Shaping a minibinder for bacilliredoxin SAR1441

This site on bacilliredoxin SAR1441, from Staphylococcus aureus, poses a mixed chemical problem. Its largely helical surface sets glycines and alanines among bulkier nonpolar side chains, glutamines and acidic residues. A binder has to cover the greasy parts without leaving polar groups buried and unpartnered.

The target sequence is: MNAYDAYMKEIAQQMRGELTQNGFTSLETSEEVSEYMNQVNADDTTFVVINSTCGCAAGLARPAAVAVATQNEHRPTNTVTVFAGQDKEATATMREFIQQVPSSPSYALFKGRDLVYFMPREFIEGRDINDIAMDLKDAFDENCK

The starting minibinder, 78 residues long, is: GERERRLARTVERVRELARRELERMGYDPEEYLPKIDIYFKAYTYMYISFIQGDEEEAKRVTRETVRNYVKLIERFAQ

Co-folded model of the target and the binder:
Amino acid sequence: MNAYDAYMKEIAQQMRGELTQNGFTSLETSEEVSEYMNQVNADDTTFVVINSTCGCAAGLARPAAVAVATQNEHRPTNTVTVFAGQDKEATATMREFIQQVPSSPSYALFKGRDLVYFMPREFIEGRDINDIAMDLKDAFDENCK
Amino acid sequence: GERERRLARTVERVRELARRELERMGYDPEEYLPKIDIYFKAYTYMYISFIQGDEEEAKRVTRETVRNYVKLIERFAQ
Repeated sequence: MNAYDAYMKEIAQQMRGELTQNGFTSLETSEEVSEYMNQVNADDTTFVVINSTCGCAAGLARPAAVAVATQNEHRPTNTVTVFAGQDKEATATMREFIQQVPSSPSYALFKGRDLVYFMPREFIEGRDINDIAMDLKDAFDENCK
Repeated sequence: GERERRLARTVERVRELARRELERMGYDPEEYLPKIDIYFKAYTYMYISFIQGDEEEAKRVTRETVRNYVKLIERFAQ
């Protein structure tokens, strides 16, 4: 492993840590994604963060996700993340469940196996973080009662 | 080692940027800095500055992140 790859692995681990230290499960292989998503109950809600190394993930997507997932009155049963670019096979497998145009960072919310909410990158990048958080809150309030 | 020393320098740089941004916005850094994950943001700074080679963008993203944490803190402080 060259020095660049060693730095990237360490950086990726810490960017996962921003979510995993706040209750998110990091799904890092195709098998982990499939097993997790195929075992959810029909009434469970699952909030998925598609993580990314970009600045808008750092400054907007992860902070908003953590704030709403840990502090909103109505919260999903499950919180998980896949890391686009770092865990390519896990991300591709999760995108097969989502079935939207690939986008990172992004958010998905499932009720059982049904996608009930999706926020692509273009609704994250360049937005006021309060608007992002309010949209997530609305999705949680509607679907996670 | 060298990665540890670079991380330590990056953490201090990010902390100083965050402090200055909080002061510019009129917030007490002693109150707000503990609520911001400086270590995690240092890794974003290293990614942009060292891996992508764009230190000015690393600074911009750091300041934006601080502003966004303040907004979230204010929104959920009830």

All structures and effects here come from computed predictions and their comparison, not from measurement. Each round makes one or more substitutions in the template, meaning the best design so far, and is judged against it.

Q: Is the variant with histidine in place of Tyr43 predicted to bind less well than the template?

A: Yes, far less well. On the binder's third helix, Tyr43 hydrogen-bonds to target Glu10 and rests against that residue, Ile11 and Gln14. Histidine may be too short to do both jobs, but the variant cannot be placed reliably on the target, so its contacts are unknown.

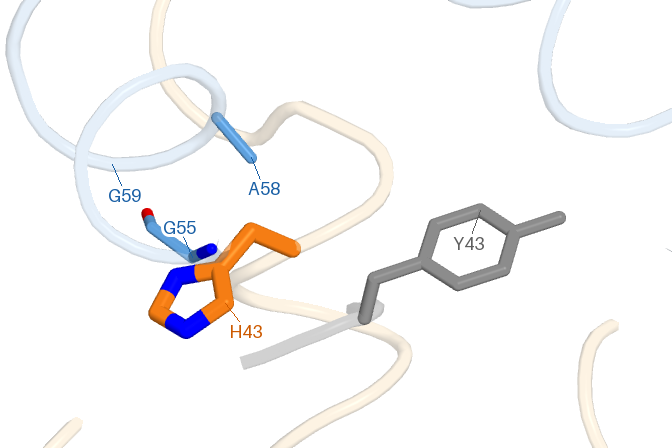
Histidine (orange) in place of Tyr43 (gray), with the old binder overlaid on the new pose and target Gly55, Ala58 and Gly59 in blue. The close-ups each come from a single predicted structure, whose polar contacts are dashed; some don't hold up in repeat predictions, and the text doesn't count them.

Q: Would you expect phenylalanine in place of Thr65 to destabilise the complex?

A: Yes, the predicted loss is large. Thr65, on the binder's fourth helix, lies against target Gly59. Phenylalanine meets target Pro63 instead, and the binder sits differently. A glycine lets a partner helix come very close, which probably leaves no room for a ring.

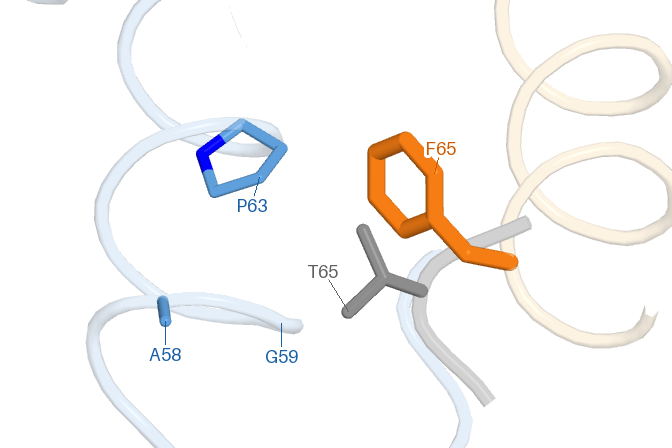
Phenylalanine in place of Thr65, with target Ala58, Gly59 and Pro63.

Q: Put plainly, does leucine in place of Arg3 help or harm predicted binding?

A: It harms it greatly. Arg3, on the binder's first helix, leans on target Tyr7 and forms a salt bridge with Glu10. Leucine touches both but cannot pair with the charge, a likely cause of the loss. The binder also shifts, gaining some contacts while its Arg6 loses target Tyr7 and its Phe40 loses target Gln14.

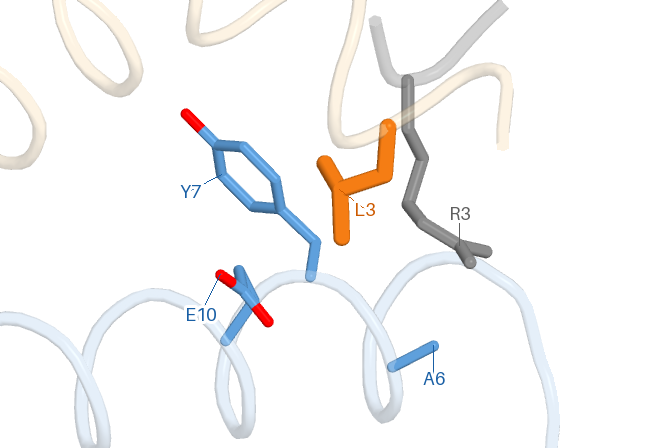
Leucine in place of Arg3, with target Ala6, Tyr7 and Glu10.

Q: Does tyrosine in place of Gln52 give better predicted affinity than the template has?

A: No, about equal, so the template stays. Neither side chain at this third-helix position keeps a steady hold on the target. Elsewhere, binder Phe50 and Ile51 gain contacts with target tyrosines while binder Arg6 and Arg75 lose their partners, changes that may cancel.

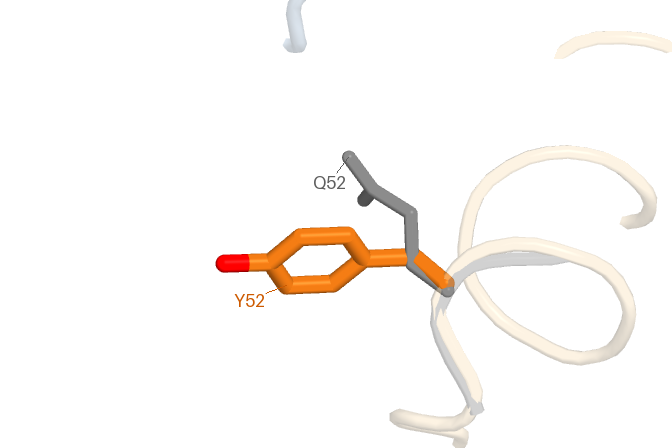
Tyrosine in place of Gln52, with no target residue near enough to draw.

Q: Which way does predicted affinity move with methionines in place of both Tyr43 and Phe76?

A: Sharply downward. Tyr43 takes with it the hydrogen bond to target Glu10, and Phe76, on the fourth helix, the ring that covers target Ala67, Val68 and Gln71. Flexible methionine may be a poor stand-in for flat rings, but no dependable arrangement emerges, and this round cannot divide the blame.

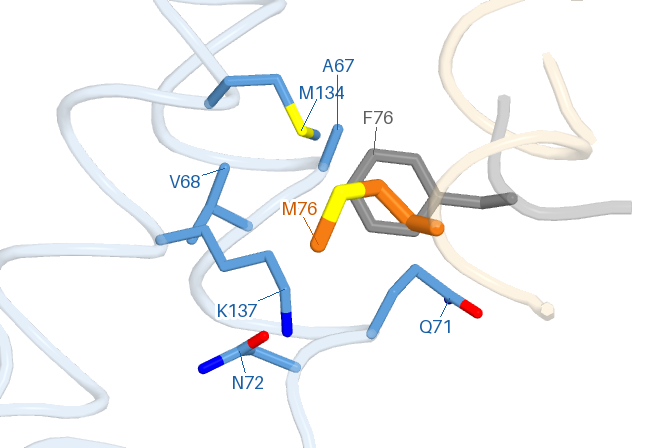
Methionine in place of Phe76, with target residues including Ala67, Val68 and Gln71.

Q: Is lysine in place of Tyr69 likely to be harmful to binding?

A: No, it is predicted to be beneficial, and this variant becomes the template. Tyr69, on the fourth helix, touches target Pro63, whereas lysine finds no lasting partner on the target. Binder Lys41 also loses its hydrogen bond to the backbone of target Ala58. These contacts do not explain the gain.

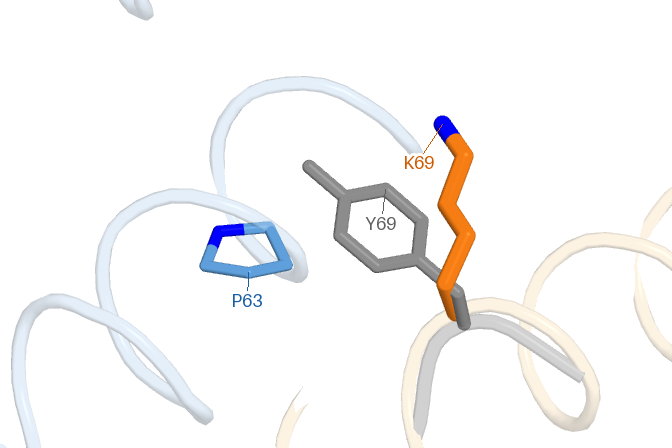
Lysine in place of Tyr69, with target Pro63.

Q: Is the variant with valine in place of Ile51 expected to bind less well than the template?

A: No, about as well, and isoleucine stays. From the third helix, Ile51 nestles against target Tyr4 and Met8. Valine keeps both and also meets target Tyr7, though binder Arg3 and Arg6 let go of that tyrosine. A slightly smaller branched side chain seems adequate for this nonpolar patch.

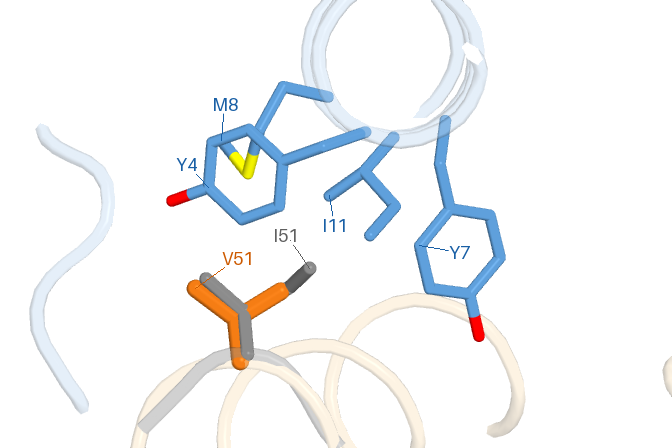
Valine in place of Ile51, with target Tyr4, Tyr7, Met8 and Ile11.

Q: Would you expect leucine in place of Phe76 to destabilise the complex?

A: Yes, severely, according to the prediction. The binder no longer has a well-defined position on the target. Since leucine is also nonpolar, greasiness alone seems insufficient beside target Ala67, Val68 and Gln71, where the reach and flat face of the ring may matter.

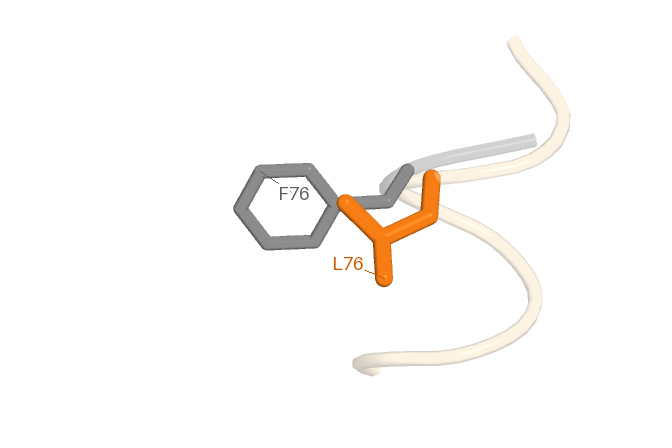
Leucine in place of Phe76, with the old binder overlaid on the new pose and no target residue near enough to draw.

Q: In plain terms, does leucine in place of Asn68 help or harm?

A: It does great harm to predicted binding. Asn68, on the fourth helix, hydrogen-bonds to the backbone of target Gly59 and touches Ile129. Leucine is similar in size but lacks the amide, so it may leave that backbone unpartnered. The variant's placement is too uncertain to confirm this.

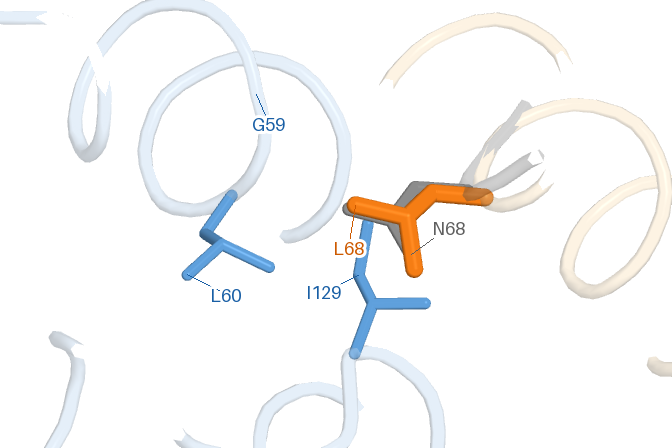
Leucine in place of Asn68, with target Gly59, Leu60 and Ile129.

Q: Do leucine in place of Phe40 and proline in place of Thr44 give better predicted affinity than the template has?

A: No, far poorer, and the modelled complex is unreliable. In the template, Phe40 spreads over target Gln14, Gly17, Glu18 and Gln21, while Thr44 meets target Ala58. Leucine offers less surface, and proline may distort the third helix, which carries both positions. Either or both could be responsible.

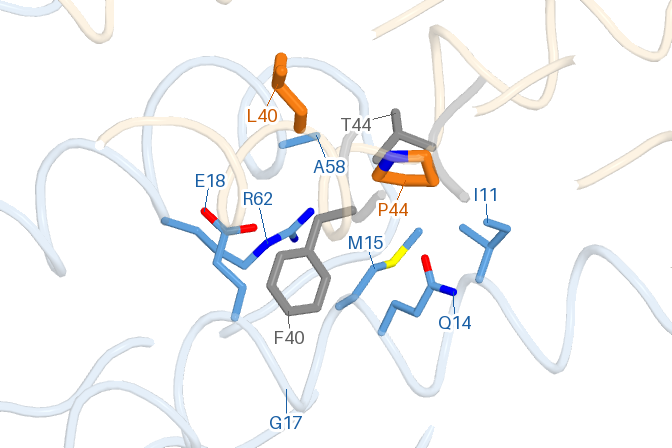
Proline in place of Thr44 and leucine in place of Phe40, with target residues including Gln14, Gly17, Glu18 and Ala58.

Q: In which direction does computed affinity move with asparagine in place of Lys71?

A: A long way down. Lys71, on the fourth helix, forms a salt bridge with target Asp128 and lies along Ile129. Short, neutral asparagine only grazes target Ile129 and Asn130, and binder Thr44 and Val61 lose their contacts too. Both the charge and the length of lysine probably count.

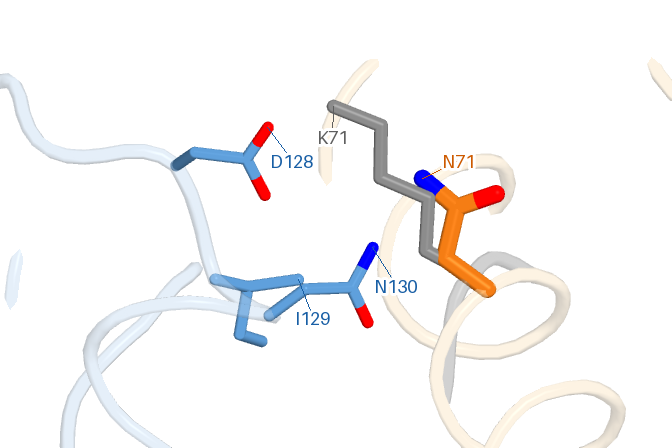
Asparagine in place of Lys71, with target Asp128, Ile129 and Asn130.

Q: Are methionine in place of Gln52 and phenylalanine in place of Arg75 likely to harm binding?

A: No, the pair is predicted to help, and both join Lys69 in the template. On the fourth helix, Arg75 touches only target Met134, whereas phenylalanine covers Asn130, Ala133, Met134 and Lys137. Binder Leu72 and Phe76 also gain target Ala64 and Asn72, respectively. Met52, like the glutamine, makes no steady target contact. The ring's broader packing is a plausible explanation, but neither substitution is tested alone.

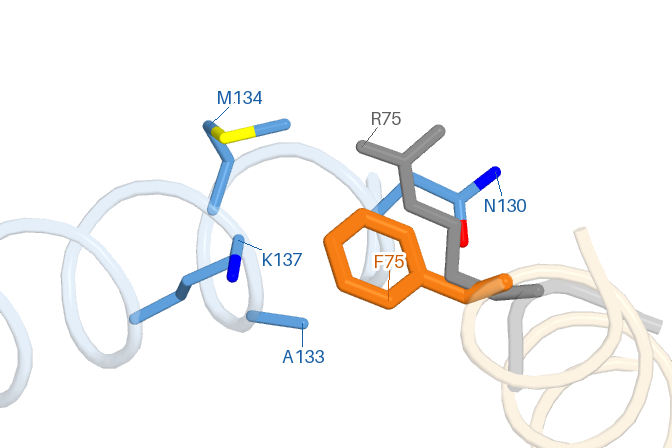
Phenylalanine in place of Arg75, with target Asn130, Ala133, Met134 and Lys137.

Q: Is the variant with aspartate in place of Phe76 predicted to bind less well than the template?

A: Yes, much less well. Aspartate keeps target Gln71 but gives up Ala67, Val68 and Asn72. Farther off, binder Lys41 loses its salt bridge to target Glu18, and binder Tyr43 its hydrogen bond to target Glu10. As with leucine, the missing ring may be the trouble, here probably compounded by a charge beside nonpolar surface.

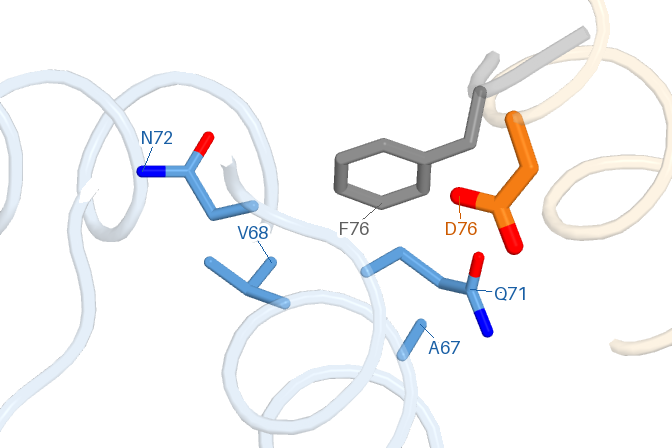
Aspartate in place of Phe76, with target Ala67, Val68, Gln71 and Asn72.

Q: Would you expect tryptophan in place of Ile51 to destabilise the complex?

A: Yes, the modelled complex is less stable. Tryptophan keeps the contacts with target Tyr4, Tyr7 and Met8 and adds a hydrogen bond to Tyr4. However, binder Arg3 and Phe50 lose target Tyr7, and binder Thr44 loses target Ala58. Given that valine is tolerated, the extra bulk may disturb packing elsewhere.

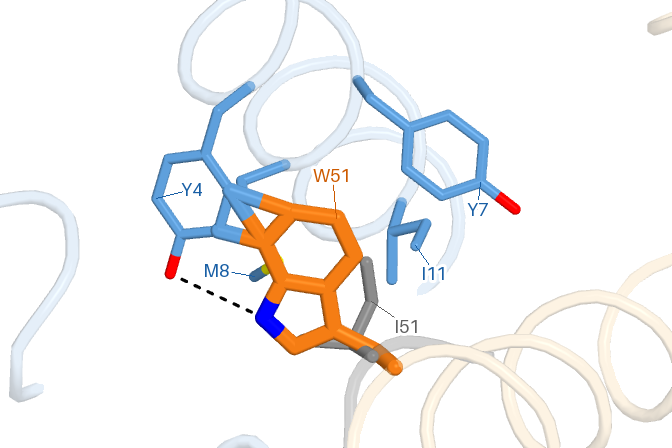
Tryptophan in place of Ile51, with target Tyr4, Tyr7, Met8 and Ile11.

Q: Plainly, does valine in place of Thr44 help or harm predicted binding?

A: It helps slightly and enters the template. Both side chains rest on target Ala58. Valine keeps threonine's branched shape but trades a hydroxyl for a methyl group, which may better suit the nonpolar alanine.

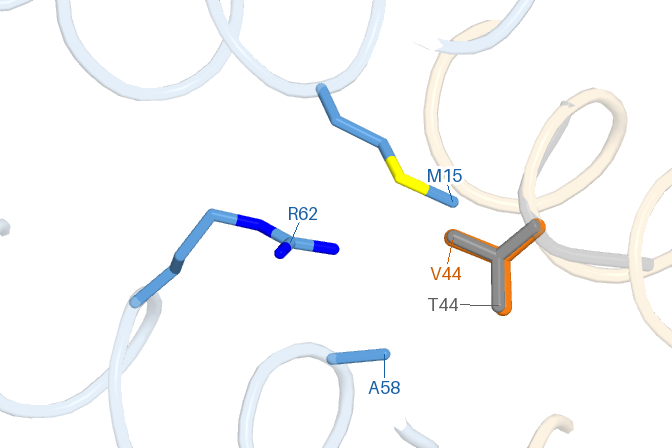
Valine in place of Thr44, with target Met15, Ala58 and Arg62.

The best design overall carries Val44, Met52, Lys69 and Phe75. It is predicted to bind far better than the starting minibinder, and its interface is modelled with confidence.

Its sequence is: GERERRLARTVERVRELARRELERMGYDPEEYLPKIDIYFKAYVYMYISFIMGDEEEAKRVTRETVRNKVKLIEFFAQ

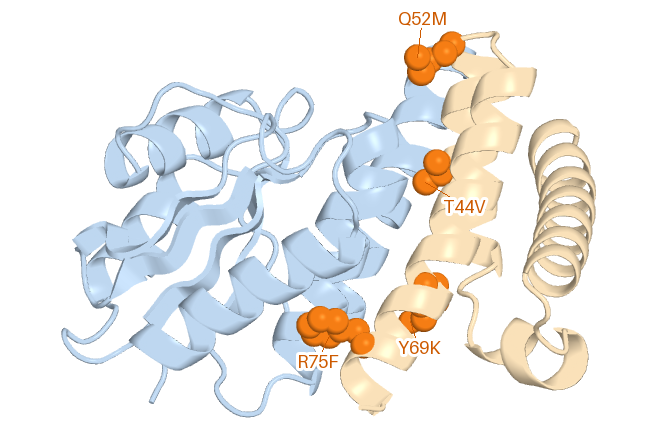
The whole final complex, with the target pale blue, the binder pale orange and the side chains that differ from the start as orange spheres.

Against this target, the predictions favor a binder whose third and fourth helices combine broad rings with well-placed polar groups. The rings are Tyr43, hydrogen-bonded to target Glu10, and Phe76, over target Ala67 and Val68, with Phe40 and Phe75 supported less directly by paired substitutions. The polar anchors are long, positive side chains at binder positions 3 and 71, facing target Glu10 and Asp128, and an amide at 68 for the backbone of target Gly59.

Elsewhere on the binder, they favor compact branched residues: valine by a small margin at 44, isoleucine or valine at 51, and threonine at 65. Lysine is preferred to tyrosine at 69, for reasons that remain unclear. They argue against large rings at 51 or 65, smaller replacements for Tyr43 or Phe76, and removal of the polar anchors. Proline within the third helix is also suspect, though it is never tested alone.